The target is a glutaredoxin from Negativicutes.

Target sequence: MKNIKIFILHGCPYCHNAMKAWKELTAQEAYQGMTAEWIYEDEHPESAKGFDHYYCPSIFVDETKVYEAHPGDSYEVTAEKVREALNLAR

Starting binder sequence: QYSPEQKELMEIAIEVGREYMKNNGTDSEEYIYNAIKSSVWPRGYKELGMSKEEAKEFIKEALEKAKQ

A model of the two together, with the target as the first chain:
């Protein structure tokens, strides 16, 4: 199983979409037991050193960027990308 | 006075705020602020060297302009 890192910010509505999607997807048996490292970049900006993203949320599987949110992304877009990250990492 | 890079980020931040208000039908400053934060924080810190306080004031300015 590869490592999933998800960079988020406190209060960010797009980050909330990713959190909600993660919770719903990992409740499914296909993704049971999968975990991610959730990194609050606004609290620990040094934790994003070496990761190439300009928007949050951003999802990396090992060091490959699977998703970088863009303004206006719907919940469905974000949820699709969270599922892609889970599939890639398992 | 903002550098060319900061001016570019300000334009992005304002557009993020305007799009958020339009798409969500809200003028809640808290929600708009946090939406703008998603586009300002990673680049502002990593590439422009903004402190946390500078980023906060930058986002507040973008919020005010987005509401105009």
């Amino acid at each position: 199983m590869k490592n999933i890192k998800i960079f988020i910010l406190h209060g960010c509505p797009y980050c909330h979409n990713a959190m909600k999607a993660w919770k719903e997807l990992t409740a499914q048996e296909a993704y049971q037991g999968m975990t991610a490292e959730w990194i609050y970049e606004d609290e620990h900006p040094e934790s994003a050193k070496g990761f190439d993203h300009y928007y949050c949320p951003s999802i990396f599987v090992d060091e490959t960027k699977v998703y970088e949110a863009h303004p206006g992304d719907s919940y469905e877009v974000t949820a699709e990308k969270v599922r892609e990250a889970l599939n890639l990492a398992r | 006075q903002y550098s060319p890079e900061q001016k570019e980020l300000m334009e992005i931040a304002i557009e993020v705020g305007r799009e958020y208000m339009k798409n969500n039908g809200t003028d809640s400053e808290e929600y708009i602020y946090n939406a703008i934060k998603s586009s300002v924080w990673p680049r502002g810190y990593k590439e422009l060297g903004m402190s946390k306080e500078e980023a906060k004031e930058f986002i507040k300015e973008a919020l005010e302009k987005a509401k105009q």

All structures here are modeled, and every effect on binding is a prediction drawn from them, not a measurement.

## Candidate 1: P42N

Swapping in P42N gives a binder that is predicted to be weaker. In the starting design, P42 of the binder's second helix rests against target E41, H53, Y54 and Y55. The mutant cannot be placed reliably, so its contacts are unknown. Proline's compact, nonpolar ring probably suits this largely aromatic patch better than a polar amide does.

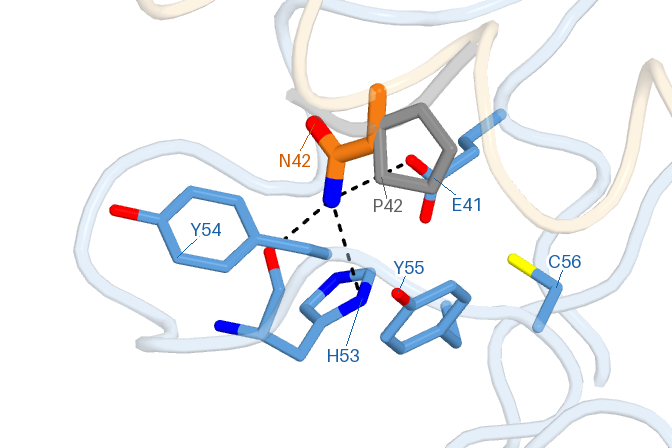
P42N near target E41, H53, Y54 and Y55, with the old side chain in gray, the new one in orange and target residues in blue. In every panel, a dashed line is a polar contact in that particular model; the text follows the consensus of the predictions, so the two can differ.

## Candidate 2: S38F

S38F weakens predicted affinity for the target. Binder S38, also in the second helix, forms a main-chain hydrogen bond with the backbone of target C56, and the mutant has no dependable bound model. Such a bond brings the chains close together, which may leave too little room for a phenyl ring.

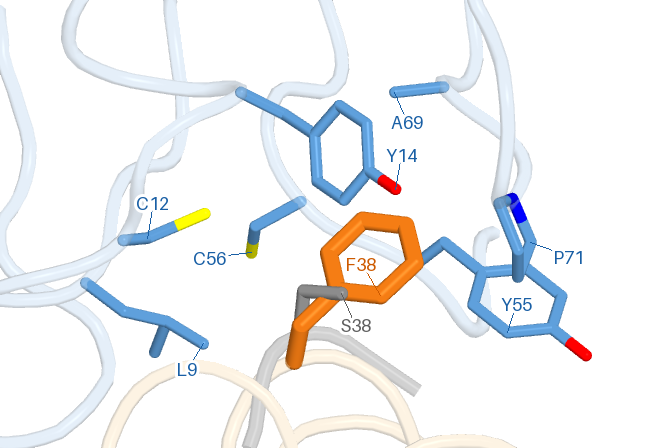
S38F with target C12, Y14, Y55 and C56.

## Candidate 3: K46A

With K46A, the computed affinity falls. From the second helix, binder K46 touches target A48 and H53 and hydrogen-bonds to the backbones of F51 and H53, as well as to the H53 side chain. The mutant's placement is uncertain, but alanine has neither the reach nor the amino group to reproduce this network.

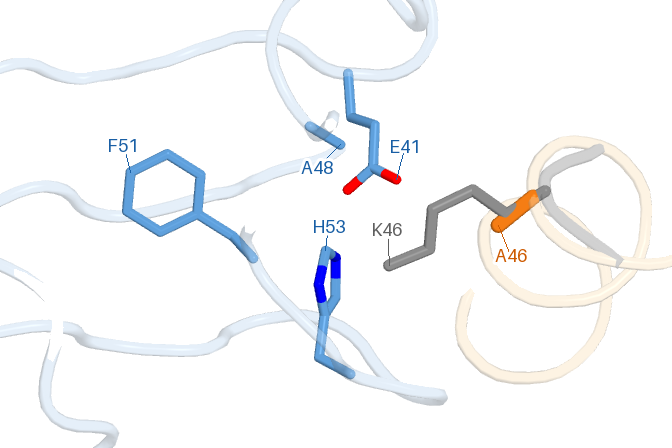
K46A with target A48, F51 and H53.

## Candidate 4: N34G

Predicted binding goes up with N34G. In the second helix, binder N34 lies against target G11, whereas the glycine only grazes G11, C12 and P13. Removing the side chain may let the helix settle more comfortably beside this target loop, although the contacts alone do not account for the gain. The N34G design becomes the current lead.

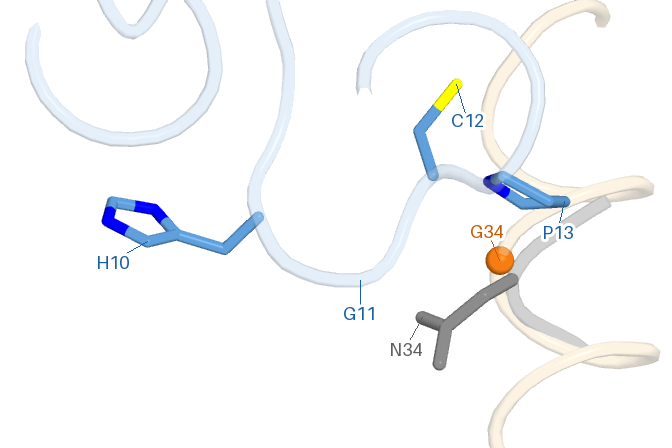
N34G with target G11, C12 and P13.

## Candidate 5: P42N

Owing to P42N, now made in the N34G background, the modeled interaction is undermined. The asparagine hydrogen-bonds to target E41 and the Y54 backbone and still touches Y54, but gives up proline's contact with Y55. Elsewhere, binder Y20 and S38 gain contacts with target Y14 and C12, respectively, while binder A35 leaves target P13 and binder K46 loses its bond to the target H53 side chain. The new polar bonds apparently do not repay these losses.

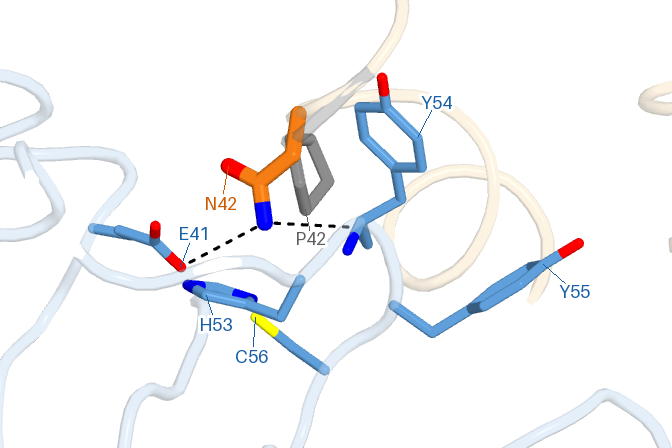
P42N with target E41, Y54 and Y55.

## Candidate 6: P42R

P42R brings a large predicted loss of affinity. The arginine forms a salt bridge with target E41, touches H53 and Y54, and hydrogen-bonds to the F51 and H53 backbones, but misses Y55. Binder K46 loses both of its bonds to target H53, and binder A35 parts from target P13. The arginine seems to compete for a site that the lysine already serves.

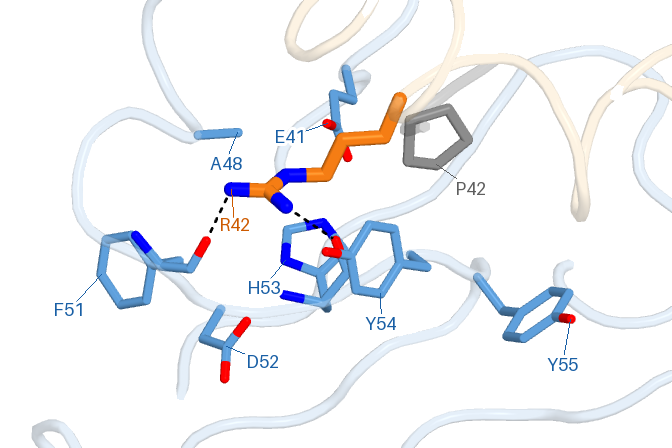
P42R with target E41, F51, H53 and Y54.

## Candidate 7: S38N

Swapping in S38N leaves the binder weaker in the model. The asparagine touches target C12 and Y14 and hydrogen-bonds to the C56 backbone, but serine's bond between the two main chains is gone. Binder S39 also loses contact with target Y55. Together with S38F, this suggests that anything much larger than serine disturbs the close fit.

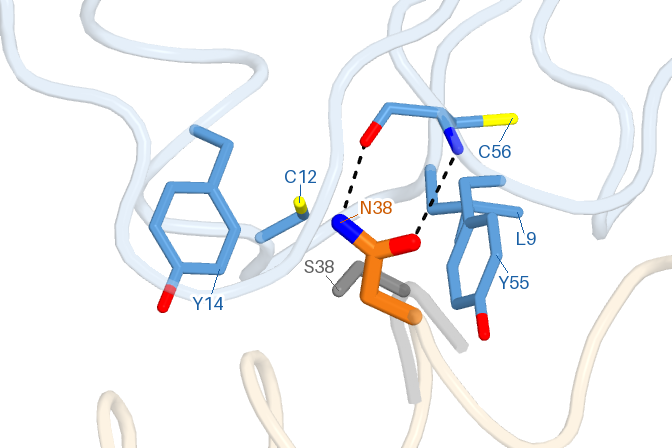
S38N with target C12, Y14 and C56.

## Candidate 8: W41H

W41H lowers the expected affinity for the target. Binder W41, in the second helix, lies against target L9 and D42, and histidine keeps both partners, so the contact pattern does not explain the decline. The smaller, more polar ring plausibly buries less of the leucine than the indole does.

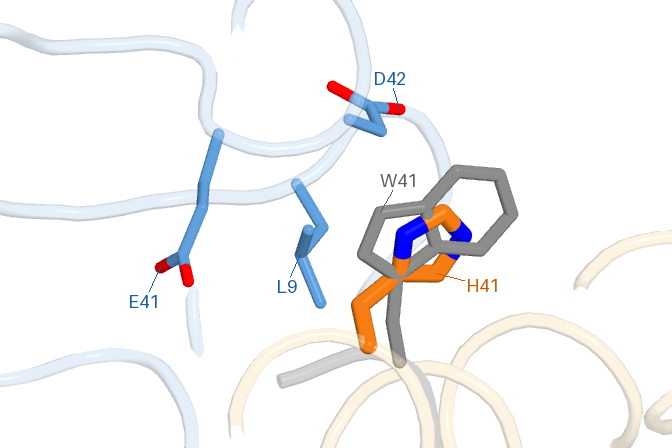
W41H with target L9 and D42.

## Candidate 9: S39L

With S39L, predicted affinity drops. Both serine and leucine at this second-helix position touch target Y55, so the extra bulk finds no new partner, while binder A35 loses its contact with target P13. Leucine may be nudging the helix out of position.

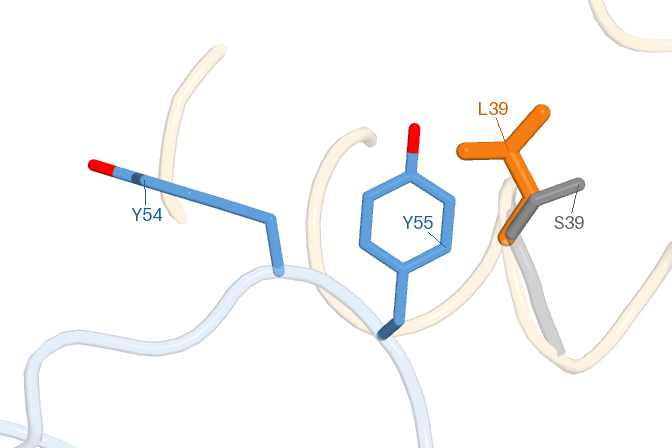
S39L with target Y54 and Y55.

## Candidate 10: A35L

Computed binding goes down with A35L. Binder A35, in the second helix, sits against target P13, whereas the leucine meets target Y14 instead. Binder Y31 picks up a contact with target P13, and binder Y20 loses its own. The larger side chain appears to rearrange a region that alanine already fits well.

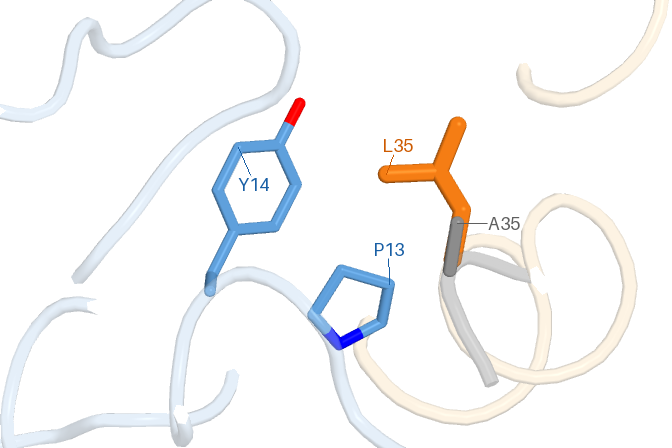
A35L with target P13 and Y14.

## Candidate 11: W41G

As a result of W41G, the predicted interaction is severely undermined. Glycine removes the entire side chain that covers target L9 and D42, and no reliable complex emerges. The loss is larger than with histidine, consistent with a need for a broad ring here, though glycine may also destabilize the helix.

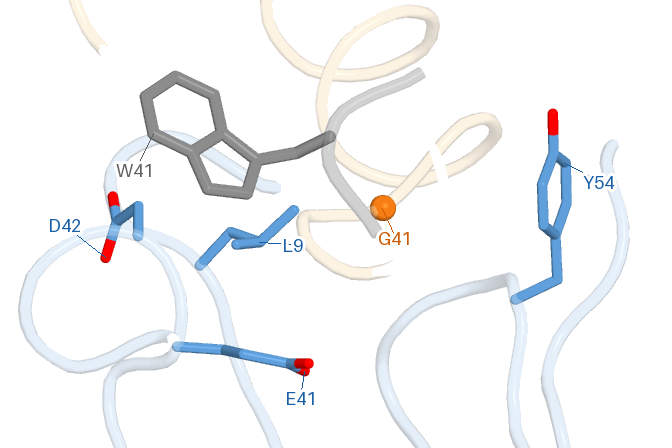
W41G with target L9, E41 and D42.

## Candidate 12: K46P

K46P registers as a major loss of computed affinity. In the current lead, binder K46 hydrogen-bonds to target F51 and H53 and leans on Y54. The mutant's binding mode is unresolved. Like alanine, proline cannot make the lysine's side-chain bonds, and it may additionally distort the helix.

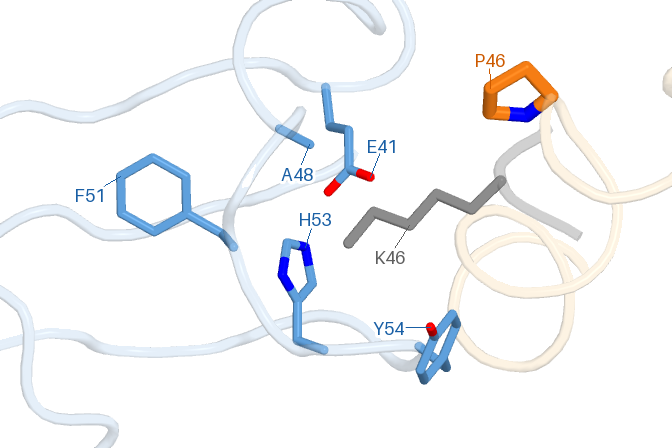
K46P laid onto the earlier design's pose, with target F51, H53 and Y54.

## Candidate 13: V16A

Swapping in V16A yields a binder predicted to be much stronger. Position 16, in the binder's first helix, touches target P71 as either valine or alanine. Binder E19 now reaches target P71 too, and binder S38 gains an additional hydrogen bond to the target C56 backbone. Trimming the branched side chain probably allows a closer approach that benefits both helices. The design carrying N34G and V16A becomes the current lead.

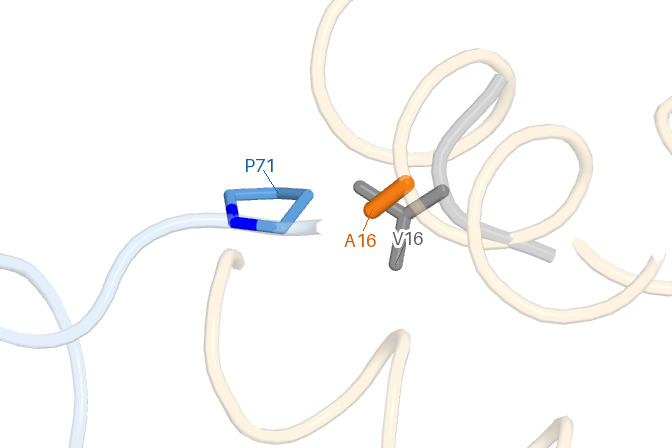
V16A with target P71.

## Candidate 14: A35M

A35M sharply weakens predicted affinity for the target. It replaces the methyl group resting on target P13 with a long, flexible chain, and the model no longer settles on a trustworthy arrangement. Since leucine is also disfavored, the likely constraint is space.

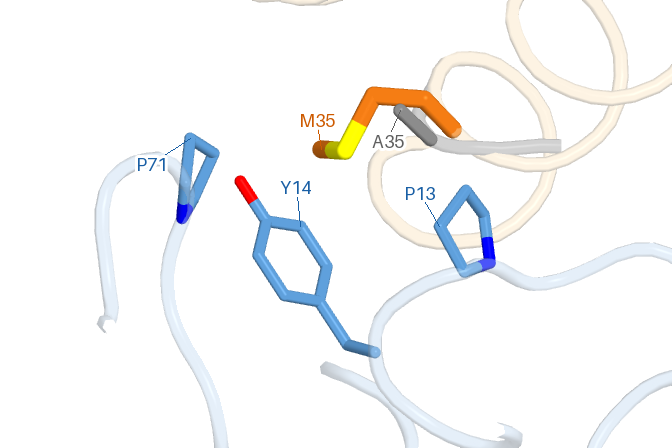
A35M with target P13 and Y14.

## Candidate 15: P42N

With P42N added to the double mutant, modeled affinity falls steeply. The asparagine again hydrogen-bonds to target E41 and the Y54 backbone, but lacks proline's contacts with H53 and Y55. Binder K52 gains a bond to the target D42 backbone, while binder A16 leaves target P71 and binder K46 loses its bond to the target H53 side chain. The penalty across three backgrounds points to a real preference of the model for proline's shape.

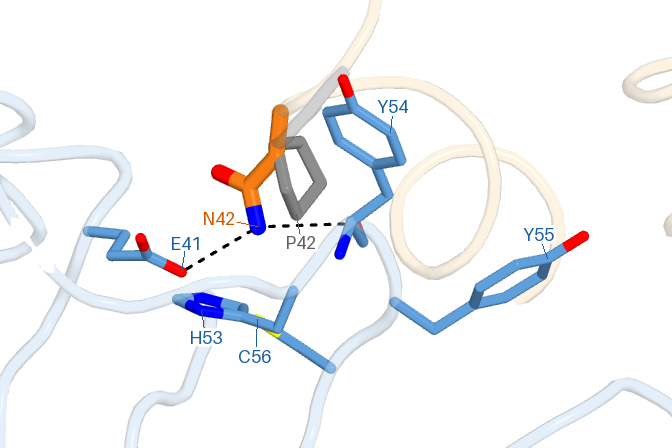
P42N with target E41, H53, Y54 and Y55.

## Candidate 16: S39Y

Predicted binding goes down substantially with S39Y. The tyrosine keeps serine's contact with target Y55 and extends to H70 and P71, while binder A35 and W41 gain contacts with target Y14 and P45, respectively. However, binder A16 loses target P71, binder P42 loses target H53, and binder S38 loses its additional bond to target C56. The ring may act as a wedge, undoing the fit that accompanies V16A.

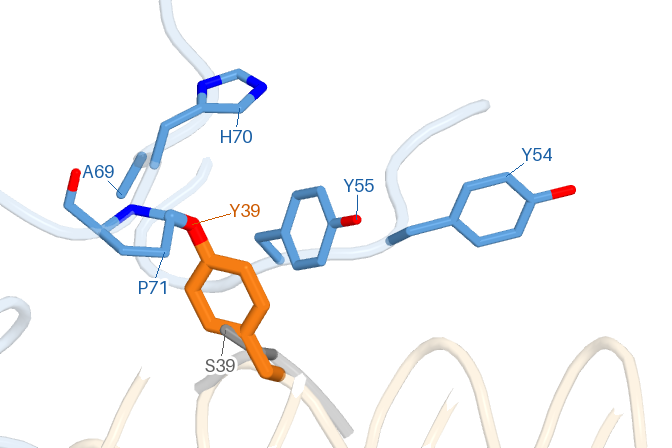
S39Y with target Y55, H70 and P71.

## Candidate 17: W41N

Owing to W41N, the computed interaction is greatly weakened. In the current lead, binder W41 spans target L9, E41 and D42, and the mutant cannot be positioned with any certainty. A short polar amide, like glycine, is presumably a poor substitute for the indole's wide surface.

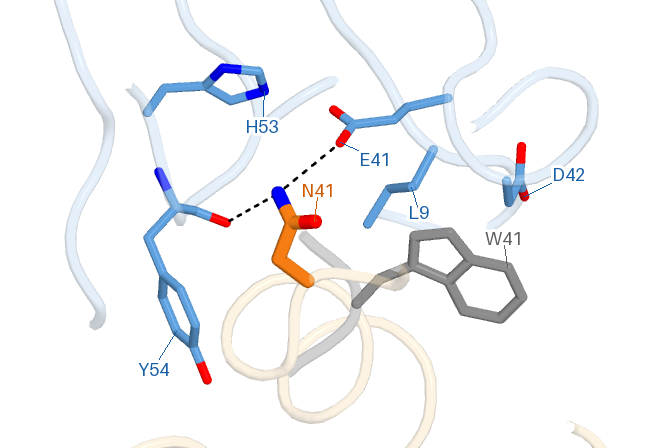
W41N with target L9, E41 and D42.

## Candidate 18: Y45R

Y45R leaves predicted affinity essentially unchanged. Binder Y45, in the second helix, rests on target P45, which the arginine only brushes. That contact therefore seems to contribute little. The current lead keeps its tyrosine.

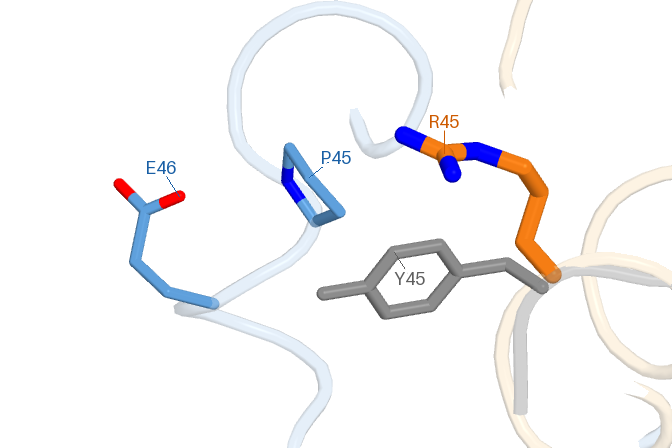
Y45R with target P45 and E46.

## Candidate 19: S39L

Swapping S39L into the double mutant gives a far weaker binder by prediction. The leucine touches target P71 as well as Y55, but binder A35 loses target P13, binder P42 loses target H53, and binder S38 loses its additional bond to target C56. The penalty is greater than before V16A, perhaps because a closer fit leaves less room for bulk.

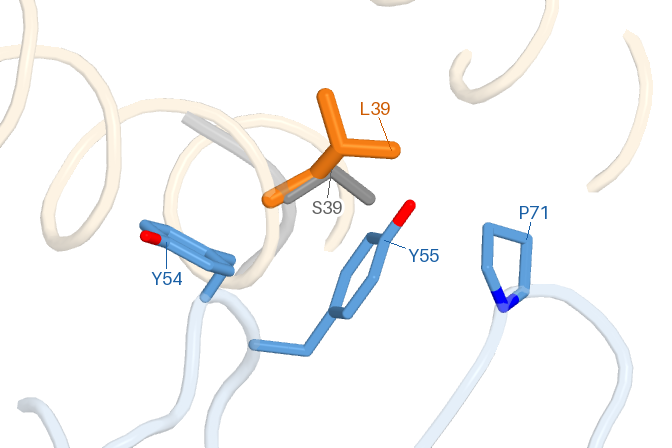
S39L with target Y55 and P71.

## Final design and target preferences

The best design carries V16A and N34G and is predicted to bind far better than the starting binder, with a confidently modeled interface.

Final binder sequence: QYSPEQKELMEIAIEAGREYMKNNGTDSEEYIYGAIKSSVWPRGYKELGMSKEEAKEFIKEALEKAKQ

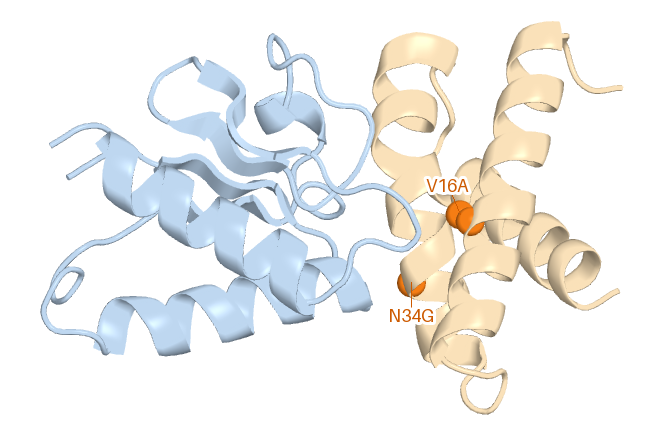
The final complex, with the target in pale blue, the binder in pale orange and the side chains that differ from the start as orange spheres.

The predictions favor an interface carried mainly by the binder's second helix. They call for the broad ring of W41 over target L9, E41 and D42, the compact P42 against target E41 and H53 to Y55, and the long, hydrogen-bonding K46 reaching target F51 and H53. Binder position 45 accepts either tyrosine or arginine. The salt bridge from binder K37 to target D42, the contacts of binder R43 and E47 with target Y54, and those of binder E19 and Y20 with target P71 and P13, respectively, are present but untested by mutation.

Around these anchors, the predictions favor small binder residues: A16 at target P71, G34 and A35 near target P13, S38 at the target C56 backbone, and S39 at target Y55. They argue against adding bulk at binder positions 35, 38 or 39, shrinking W41 or K46, and trading P42 for a polar or charged residue, even when the replacement makes new contacts of its own.